Nanobody mutants against the Clp protease adaptor ClpS

Target, the ATP-dependent Clp protease adaptor ClpS from Chitinophagaceae: MNHLNIQTAPLHEEELDIDVLVSNVSTFQLILWNDEINTFEWVIETLIDVCGHSEVQAEQCALLIHTKGKYAVKNGDYDTLKPMKDEISERGIGVTIEQLAD

Starting binder, a 118-residue nanobody (VHH): EVQLLESGGGEVQPGGSLRLSCAASGFTISRYAMHWYRQAPGKQREWVSTILLSGLTAYAESVKGRFTISRDNAKNTLYLQMSSLRAEDTAVYYCARPNGPRILNYVWGQGTLVTVKP

Predicted starting complex, target first:
Amino acid sequence: MNHLNIQTAPLHEEELDIDVLVSNVSTFQLILWNDEINTFEWVIETLIDVCGHSEVQAEQCALLIHTKGKYAVKNGDYDTLKPMKDEISERGIGVTIEQLAD
Amino acid sequence: EVQLLESGGGEVQPGGSLRLSCAASGFTISRYAMHWYRQAPGKQREWVSTILLSGLTAYAESVKGRFTISRDNAKNTLYLQMSSLRAEDTAVYYCARPNGPRILNYVWGQGTLVTVKP
Repeated sequence: MNHLNIQTAPLHEEELDIDVLVSNVSTFQLILWNDEINTFEWVIETLIDVCGHSEVQAEQCALLIHTKGKYAVKNGDYDTLKPMKDEISERGIGVTIEQLAD
Repeated sequence: EVQLLESGGGEVQPGGSLRLSCAASGFTISRYAMHWYRQAPGKQREWVSTILLSGLTAYAESVKGRFTISRDNAKNTLYLQMSSLRAEDTAVYYCARPNGPRILNYVWGQGTLVTVKP
């Protein structure tokens, strides 16, 4: 608290660009959403190609997305996840980036 | 030519069992993920079960513990063993093979009717 100018409350953040700060220090989740249009195989291929998942990992994610309606397939900083989100969205798959609470 | 032919449907009492078969021709079943879907009257087609290349299986919550997907590579045939059948399982059952990124474009069979009567 005494080592930096923002110690006890968030009222000291006006000096920095909040969007840049949030994107650089917070952990985010890349969440894929189930639909009834895209195949399991397309989701699996996308996770391998875009997120670098192994085949087994992509299969497990695709099954979880389908059975649970959505699944967080990767955690990371915003700048890492944003290009992945944009590519996945362009492939027609529902995708969001969500900040982890606290 | 690639074809899927379902069989084994019929009428059954609640609590009964049926085994559906899906004979594949024109391709080797073990080289593809394979799926079962069903469509009840007045409803959209819904996913029932999947077996992936790795052998991983998954089931819709409504059928989990009652249905078992499997395949016999020597017979080039996909199966759905259904037990503890309920009235809400009444539907036309379809097997499907991937054919691109869209579910609509799967290779579909013609379906086999399962009727669970009171």

The site on ClpS comprises a loop (Glu36 to Thr39), the helix that follows it (Phe40, Glu41, Trp42, Ile44) and a second helical stretch that includes Glu59, Leu63, His66 and Thr67. In the starting complex, the binder's CDR3 lies along the loop, CDR1 meets target Phe40 and Glu41, and CDR2 and framework Trp47 reach both helices. Numbering is sequential along each chain and follows no antibody scheme.

All structures and effects reported here are computed, not measured. Each mutant is made from the running best, initially the starting design, and compared with it. Replacements are always in the binder.

1. Ile103Gln is predicted to be deleterious. Ile103 in CDR3 rests against the target loop from Glu36 to Thr39 and forms a main-chain hydrogen bond with target Ile37. The mutant has no reliable pose, so its contacts are unknown, but a polar amide is probably a poor substitute for this hydrocarbon packing.

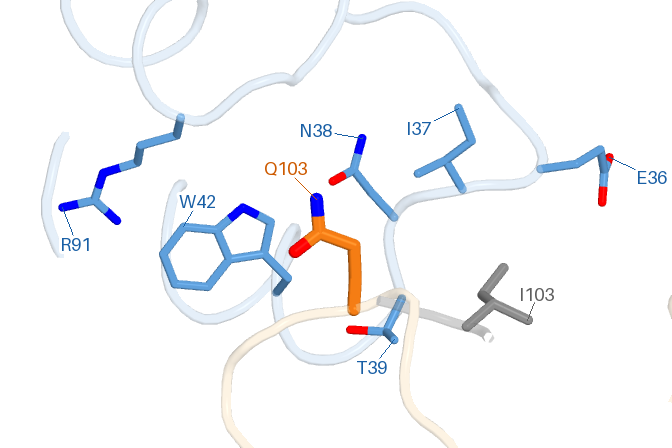
Ile103Gln laid onto the earlier design's pose, with the old side chain in gray, the new one in orange and target residues, including Glu36 to Thr39 and Trp42, in blue. Only one of the repeated predictions is pictured each time, with dashes for its possible hydrogen bonds; the text follows the consensus of the predictions, so the two can differ.

2. With Arg102Thr, computed binding goes down. Arg102 in CDR3 lies against target Ile37, which the shorter threonine may not reach. This remains an inference, because the mutant cannot be placed with confidence.

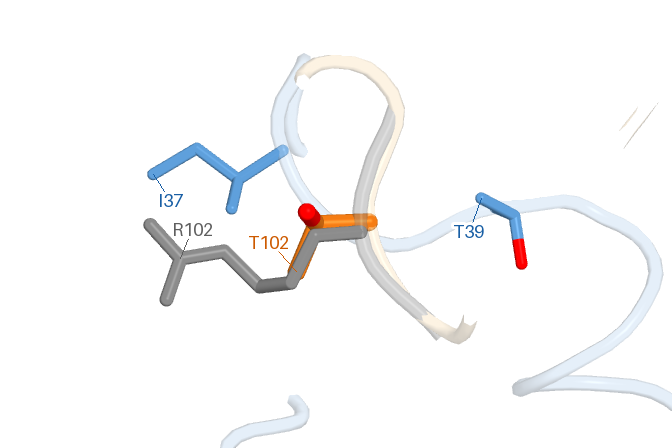
Arg102Thr with target Ile37 and Thr39.

3. Ile103Tyr lowers computed binding. No dependable pose shows where the ring goes, but it may fit the target loop less well than the compact, branched isoleucine.

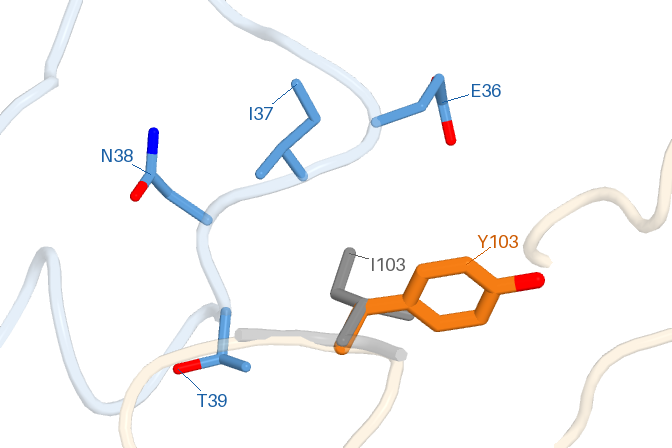
Ile103Tyr beside target Glu36 to Thr39.

4. Pro101Lys is predicted to be deleterious. Pro101 in CDR3 touches target Trp42 and hydrogen-bonds through its backbone to target Thr39. Proline restricts the main chain, so lysine may loosen this arrangement, although the mutant's pose is too uncertain to tell.

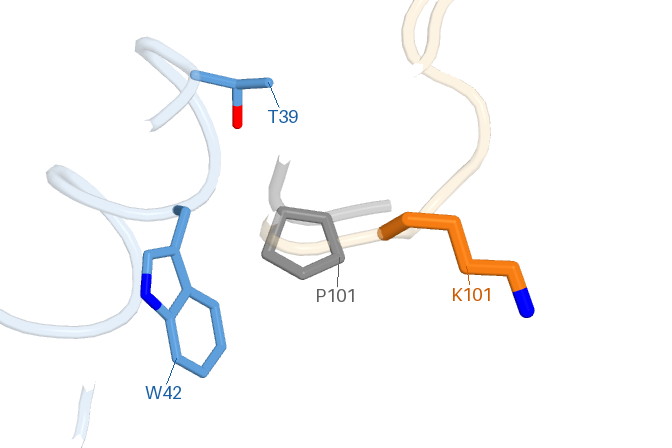
Pro101Lys with target Thr39 and Trp42.

5. Tyr106Arg sends computed binding sharply down. The CDR3 tyrosine leans on target Thr39 and hydrogen-bonds to target Glu41. Arginine could in principle pair with that glutamate, yet no credible complex emerges, suggesting that opposite charge cannot stand in for the phenol ring.

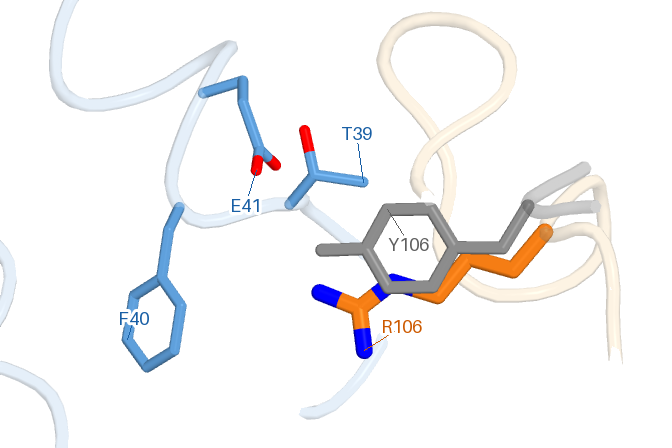
Tyr106Arg with target Thr39, Phe40 and Glu41.

6. His35Met/Thr50Val/Pro101Lys is predicted to be neutral and is not carried forward. Met35 in CDR1 and Val50 in CDR2 both keep contact with target Phe40, but the hydrogen bond from His35 to target Glu41 is lost. Lys101 still touches target Trp42 and gains a salt bridge to target Glu45, while retaining only part of the backbone bonding to target Thr39. Elsewhere, Ala33, Leu52 and Leu56 gain contacts, whereas Trp47, Pro98 and Arg102 lose some. Since Pro101Lys alone lowers computed binding, the accompanying replacements appear to compensate for it.

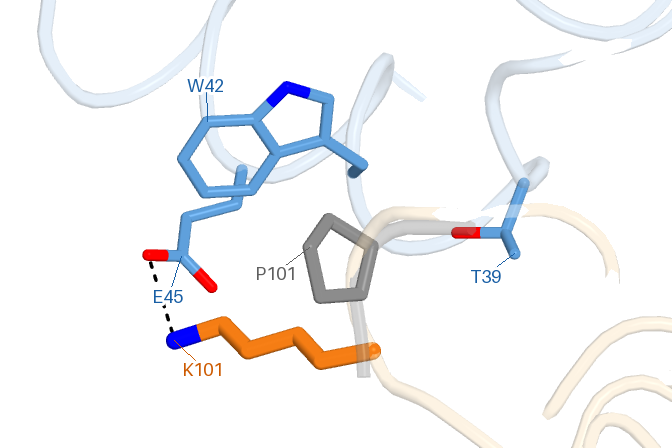
Pro101Lys with target Thr39, Trp42 and Glu45.

7. Leu52Ile is predicted to be strongly deleterious. Leu52 in CDR2 bridges the two target helices at Ile44, Glu59 and Leu63. The mutant's placement is unresolved, but isoleucine has the same size and branches closer to the backbone, which points to a requirement for shape as well as hydrophobicity.

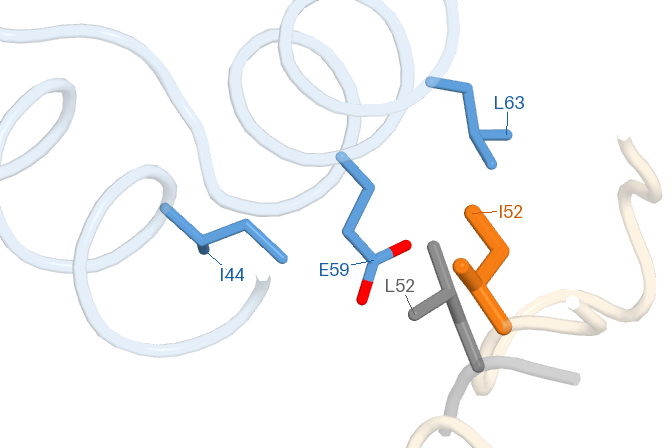
Leu52Ile among target Ile44, Glu59 and Leu63.

8. For Ala58Arg/Pro101Met/Ile103Lys, computed binding falls steeply. The original residues contact target Leu63, Trp42 and the loop, respectively. Long, charged chains at 58 and 103 may suit these packing roles poorly, but there is no trustworthy pose and the loss cannot be assigned to one replacement.

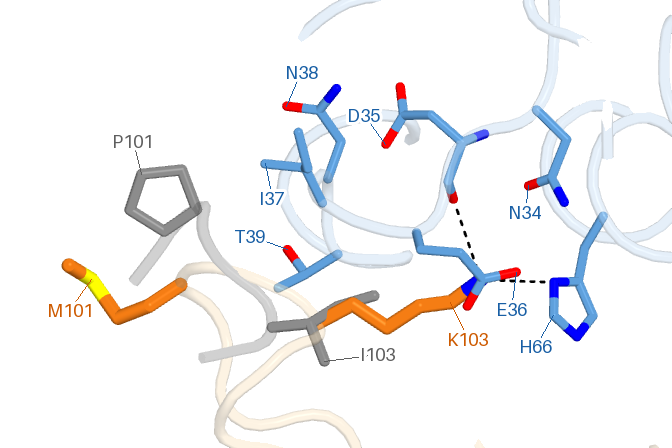
Ile103Lys and Pro101Met with target Asn34 to Thr39 and His66.

9. Computed binding also goes down with Ile103Leu. Leucine preserves size and hydrophobicity, yet the pose becomes uncertain. Taken with the glutamine and tyrosine mutants, this suggests that the particular shape of isoleucine suits the target loop, perhaps because its β-branch favors an extended backbone for bonding to target Ile37.

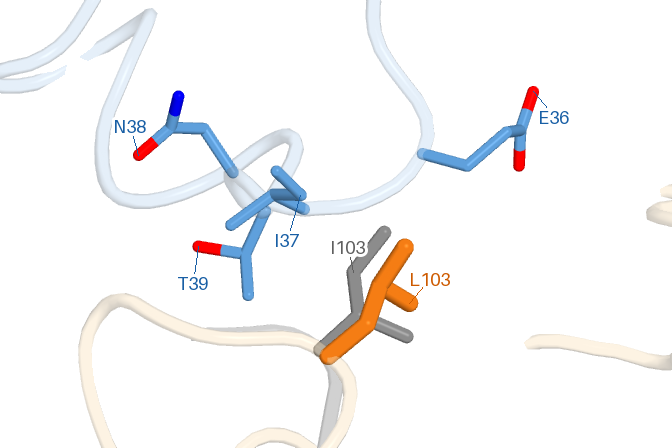
Ile103Leu beside target Glu36 to Thr39.

10. Tyr106Phe is predicted to be highly deleterious. The replacement removes only the hydroxyl, the likely hydrogen-bond donor to target Glu41, and leaves no well-defined complex. As neither phenylalanine nor arginine substitutes, this design seems to depend on a hydroxyl positioned by the ring.

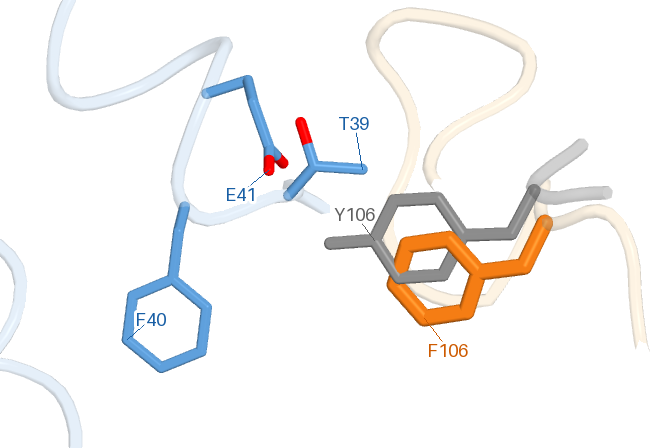
Tyr106Phe with target Thr39, Phe40 and Glu41.

11. Asn105Gly causes a large drop in computed binding. Asn105 has no persistent contact with the target and the mutant has no reliable pose, so contacts do not explain the result. Glycine may make CDR3 too flexible.

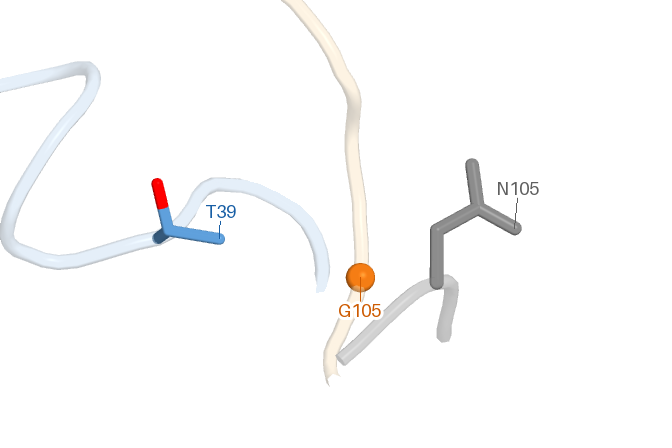
Asn105Gly laid onto the earlier design's pose, with target Thr39.

12. With Ala58Gly, computed binding goes up sharply, and this mutant becomes the running best. Ala58 in CDR2 sits against target Leu63, which glycine only grazes. Nearby, however, Ser54 gains a backbone hydrogen bond to target Glu59, and binder Leu56 gains packing against target Glu59 and Gln60. Removing the methyl group, or freeing the backbone, plausibly lets CDR2 settle more closely along the helix.

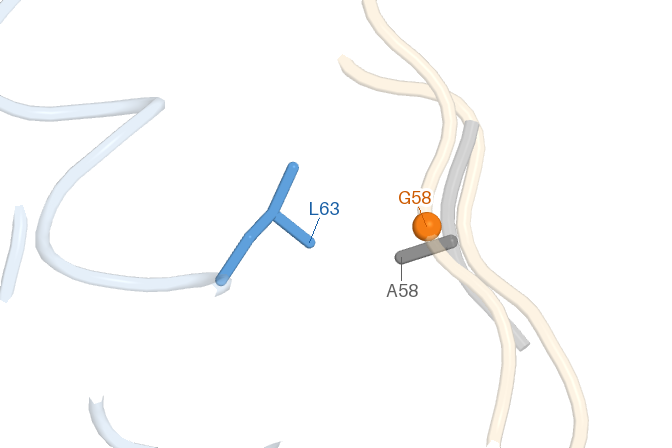
Ala58Gly with target Leu63.

13. Tyr32His/Ser54Thr/Pro98Asp is predicted to be beneficial, and all three replacements join Gly58 in the running best. His32 in CDR1 brushes target Glu41, whereas tyrosine has no steady contact. Thr54 in CDR2 keeps the serine's hydrogen bonds to target Glu59 and adds packing against target Glu55, Val56 and Glu59. In CDR3, Pro98 simply touches target Glu41, while Asp98 also touches target Thr39 and hydrogen-bonds to the backbone of target Phe40 and Glu41. Exposed amides at the start of a helix suit a carboxylate, which may offset the nearby like charge of target Glu41. Ala33 gains a backbone hydrogen bond to that glutamate, and Thr50 and Leu52 reach target Leu63 and Phe40, respectively. In exchange, His35 and Tyr106 lose their hydrogen bonds to target Glu41, and Pro101 loses part of its bonding to target Thr39. This mutant does not separate the contributions of the three replacements.

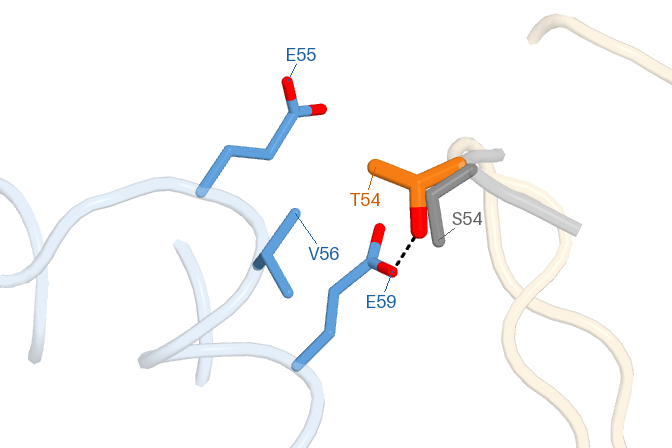
Ser54Thr with target Glu55, Val56 and Glu59.

14. Arg31His/Leu56Lys/Gly58Met takes computed binding far down. Arg31 in CDR1 only skims target Glu41, whereas binder Leu56 covers target Glu59, Gln60 and Leu63. Lysine may disturb that packing, and methionine adds bulk where removing it is favorable. With no dependable pose, the individual effects remain unknown.

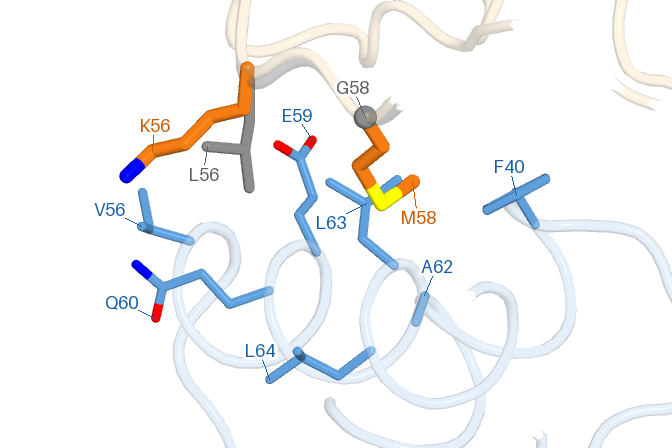
Leu56Lys and Gly58Met laid onto the earlier design's pose, with target residues including Phe40, Glu59, Gln60 and Leu63.

15. Asp98Tyr is predicted to be strongly deleterious. Tyrosine still touches target Thr39 and Glu41 but makes no hydrogen bonds to the backbone of target Phe40 and Glu41. His35 recovers its bond to target Glu41, while Ala33, Thr50 and Leu52 lose the contacts gained in mutant 13. The aspartate's bonds to the helix, and perhaps its small size, appear to matter more than relief from charge repulsion.

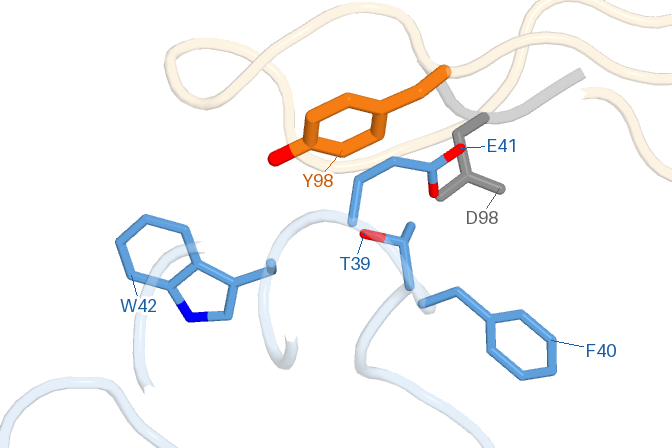
Asp98Tyr beside target Thr39 to Trp42.

16. Computed binding drops steeply with Leu52His. In the running best, Leu52 nestles among target Phe40, Ile44, Glu59 and Leu63. The mutant cannot be placed reliably, but a flat, polar imidazole is probably ill suited to this largely hydrophobic patch, where even isoleucine is disfavored.

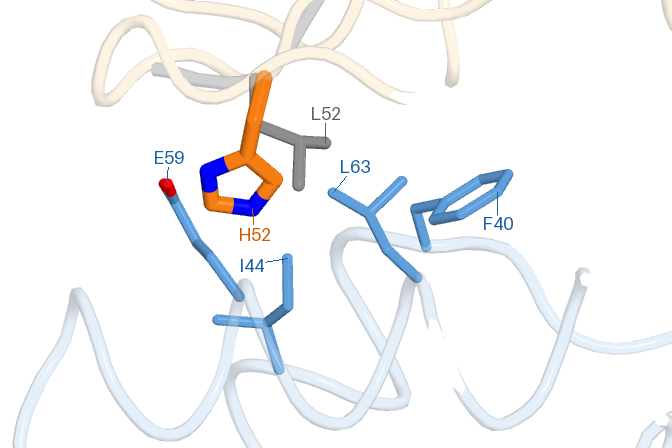
Leu52His laid onto the earlier design's pose, with target Phe40, Ile44, Glu59 and Leu63.

17. Met34Thr raises computed binding and is added to the running best. Neither side chain at this CDR1 position makes a lasting contact with the target, so contacts do not account for the gain. The position usually faces the nanobody core, and threonine may act indirectly on neighbors such as Ala33 and His35.

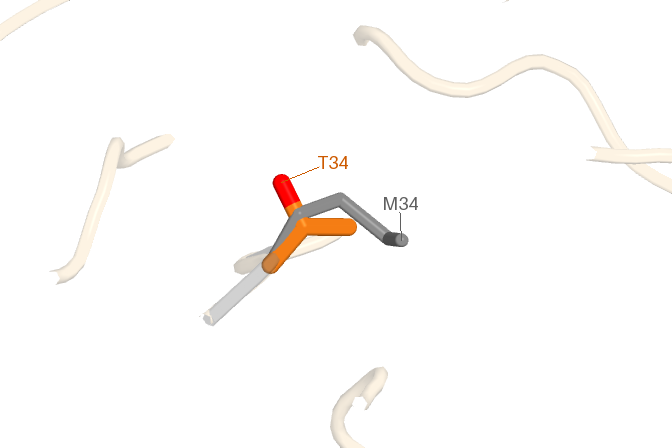
Met34Thr, with no target residue close enough to be drawn.

18. Ala33Tyr is predicted to be deleterious. The larger CDR1 side chain keeps contact with target Glu41 and reaches target Ile44, but the position loses its backbone hydrogen bond to the glutamate. Although Gly100 gains such a bond, Thr50 leaves target Leu63, and Asp98 loses both its packing against target Thr39 and its bond to the target Phe40 backbone. The ring seems to gain contact by displacing better-placed neighbors.

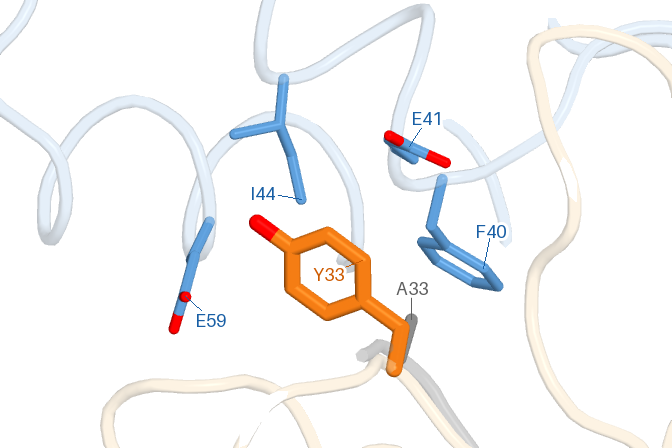
Ala33Tyr with target Phe40, Glu41, Ile44 and Glu59.

19. With Asp98Pro/Pro101Arg/Ile103Tyr, computed binding goes down by a large margin. Pro98 retains only packing against target Glu41, without the bonds to the helix backbone. Arg101 preserves the proline's contacts, while Tyr103 keeps the main-chain bond to target Ile37 but packs against that residue alone. His35 and Tyr106 regain hydrogen bonds to target Glu41, Ala33 loses its own, and Thr50 and Leu52 leave target Phe40. The losses at 98 and 103 agree with the single mutants at those positions, though their shares cannot be separated.

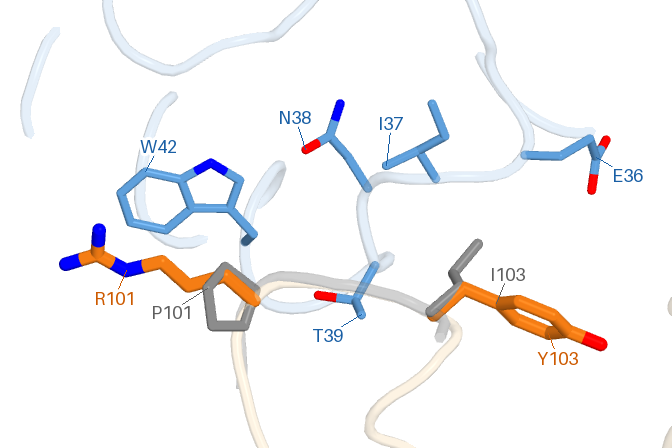
Ile103Tyr and Pro101Arg with target Glu36 to Thr39 and Trp42.

The overall best is mutant 17, which carries Tyr32His/Met34Thr/Ser54Thr/Ala58Gly/Pro98Asp. Its computed binding is far above that of the starting design, and its interface is confidently predicted, with His32 hydrogen-bonded to target Glu41.

Final sequence: EVQLLESGGGEVQPGGSLRLSCAASGFTISRHATHWYRQAPGKQREWVSTILLTGLTGYAESVKGRFTISRDNAKNTLYLQMSSLRAEDTAVYYCARDNGPRILNYVWGQGTLVTVKP

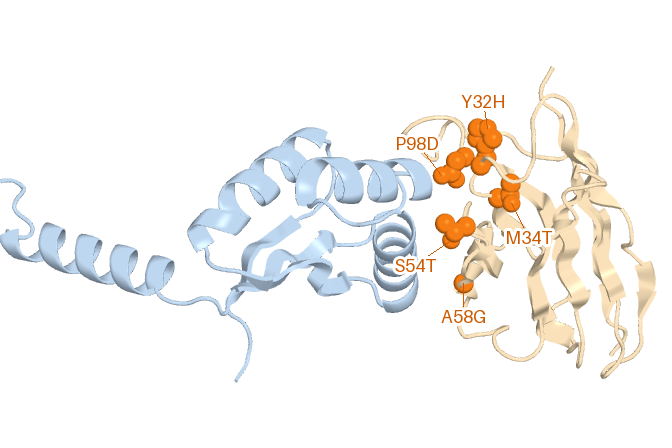
The whole final complex, with the target in pale blue, the binder in pale orange and the side chains that differ from the start as orange spheres.

Along the target loop and Trp42, the predictions favor a CDR3 that bonds backbone to backbone and packs closely through Pro101 and Ile103. Arg102, Asn105 and Tyr106 are also preferred over the alternatives tried in the starting design, although the Tyr106 hydrogen bond is absent from the final complex. Where the helix begins at target Phe40 and Glu41, the favored arrangement is a short hydrogen-bond acceptor, Asp98, with a small Ala33 nearby and threonine at 34.

Across the two helices, the predictions favor leucine at binder position 52, supported by Trp47, Thr50 and Leu56, with a hydroxyl side chain at 54 for target Glu59 and glycine at 58 beside target Leu63. They argue against added bulk at binder positions 33, 58 and 98, altered branching or added polarity at 52 and 103, and placing a positive charge simply because a target glutamate is near.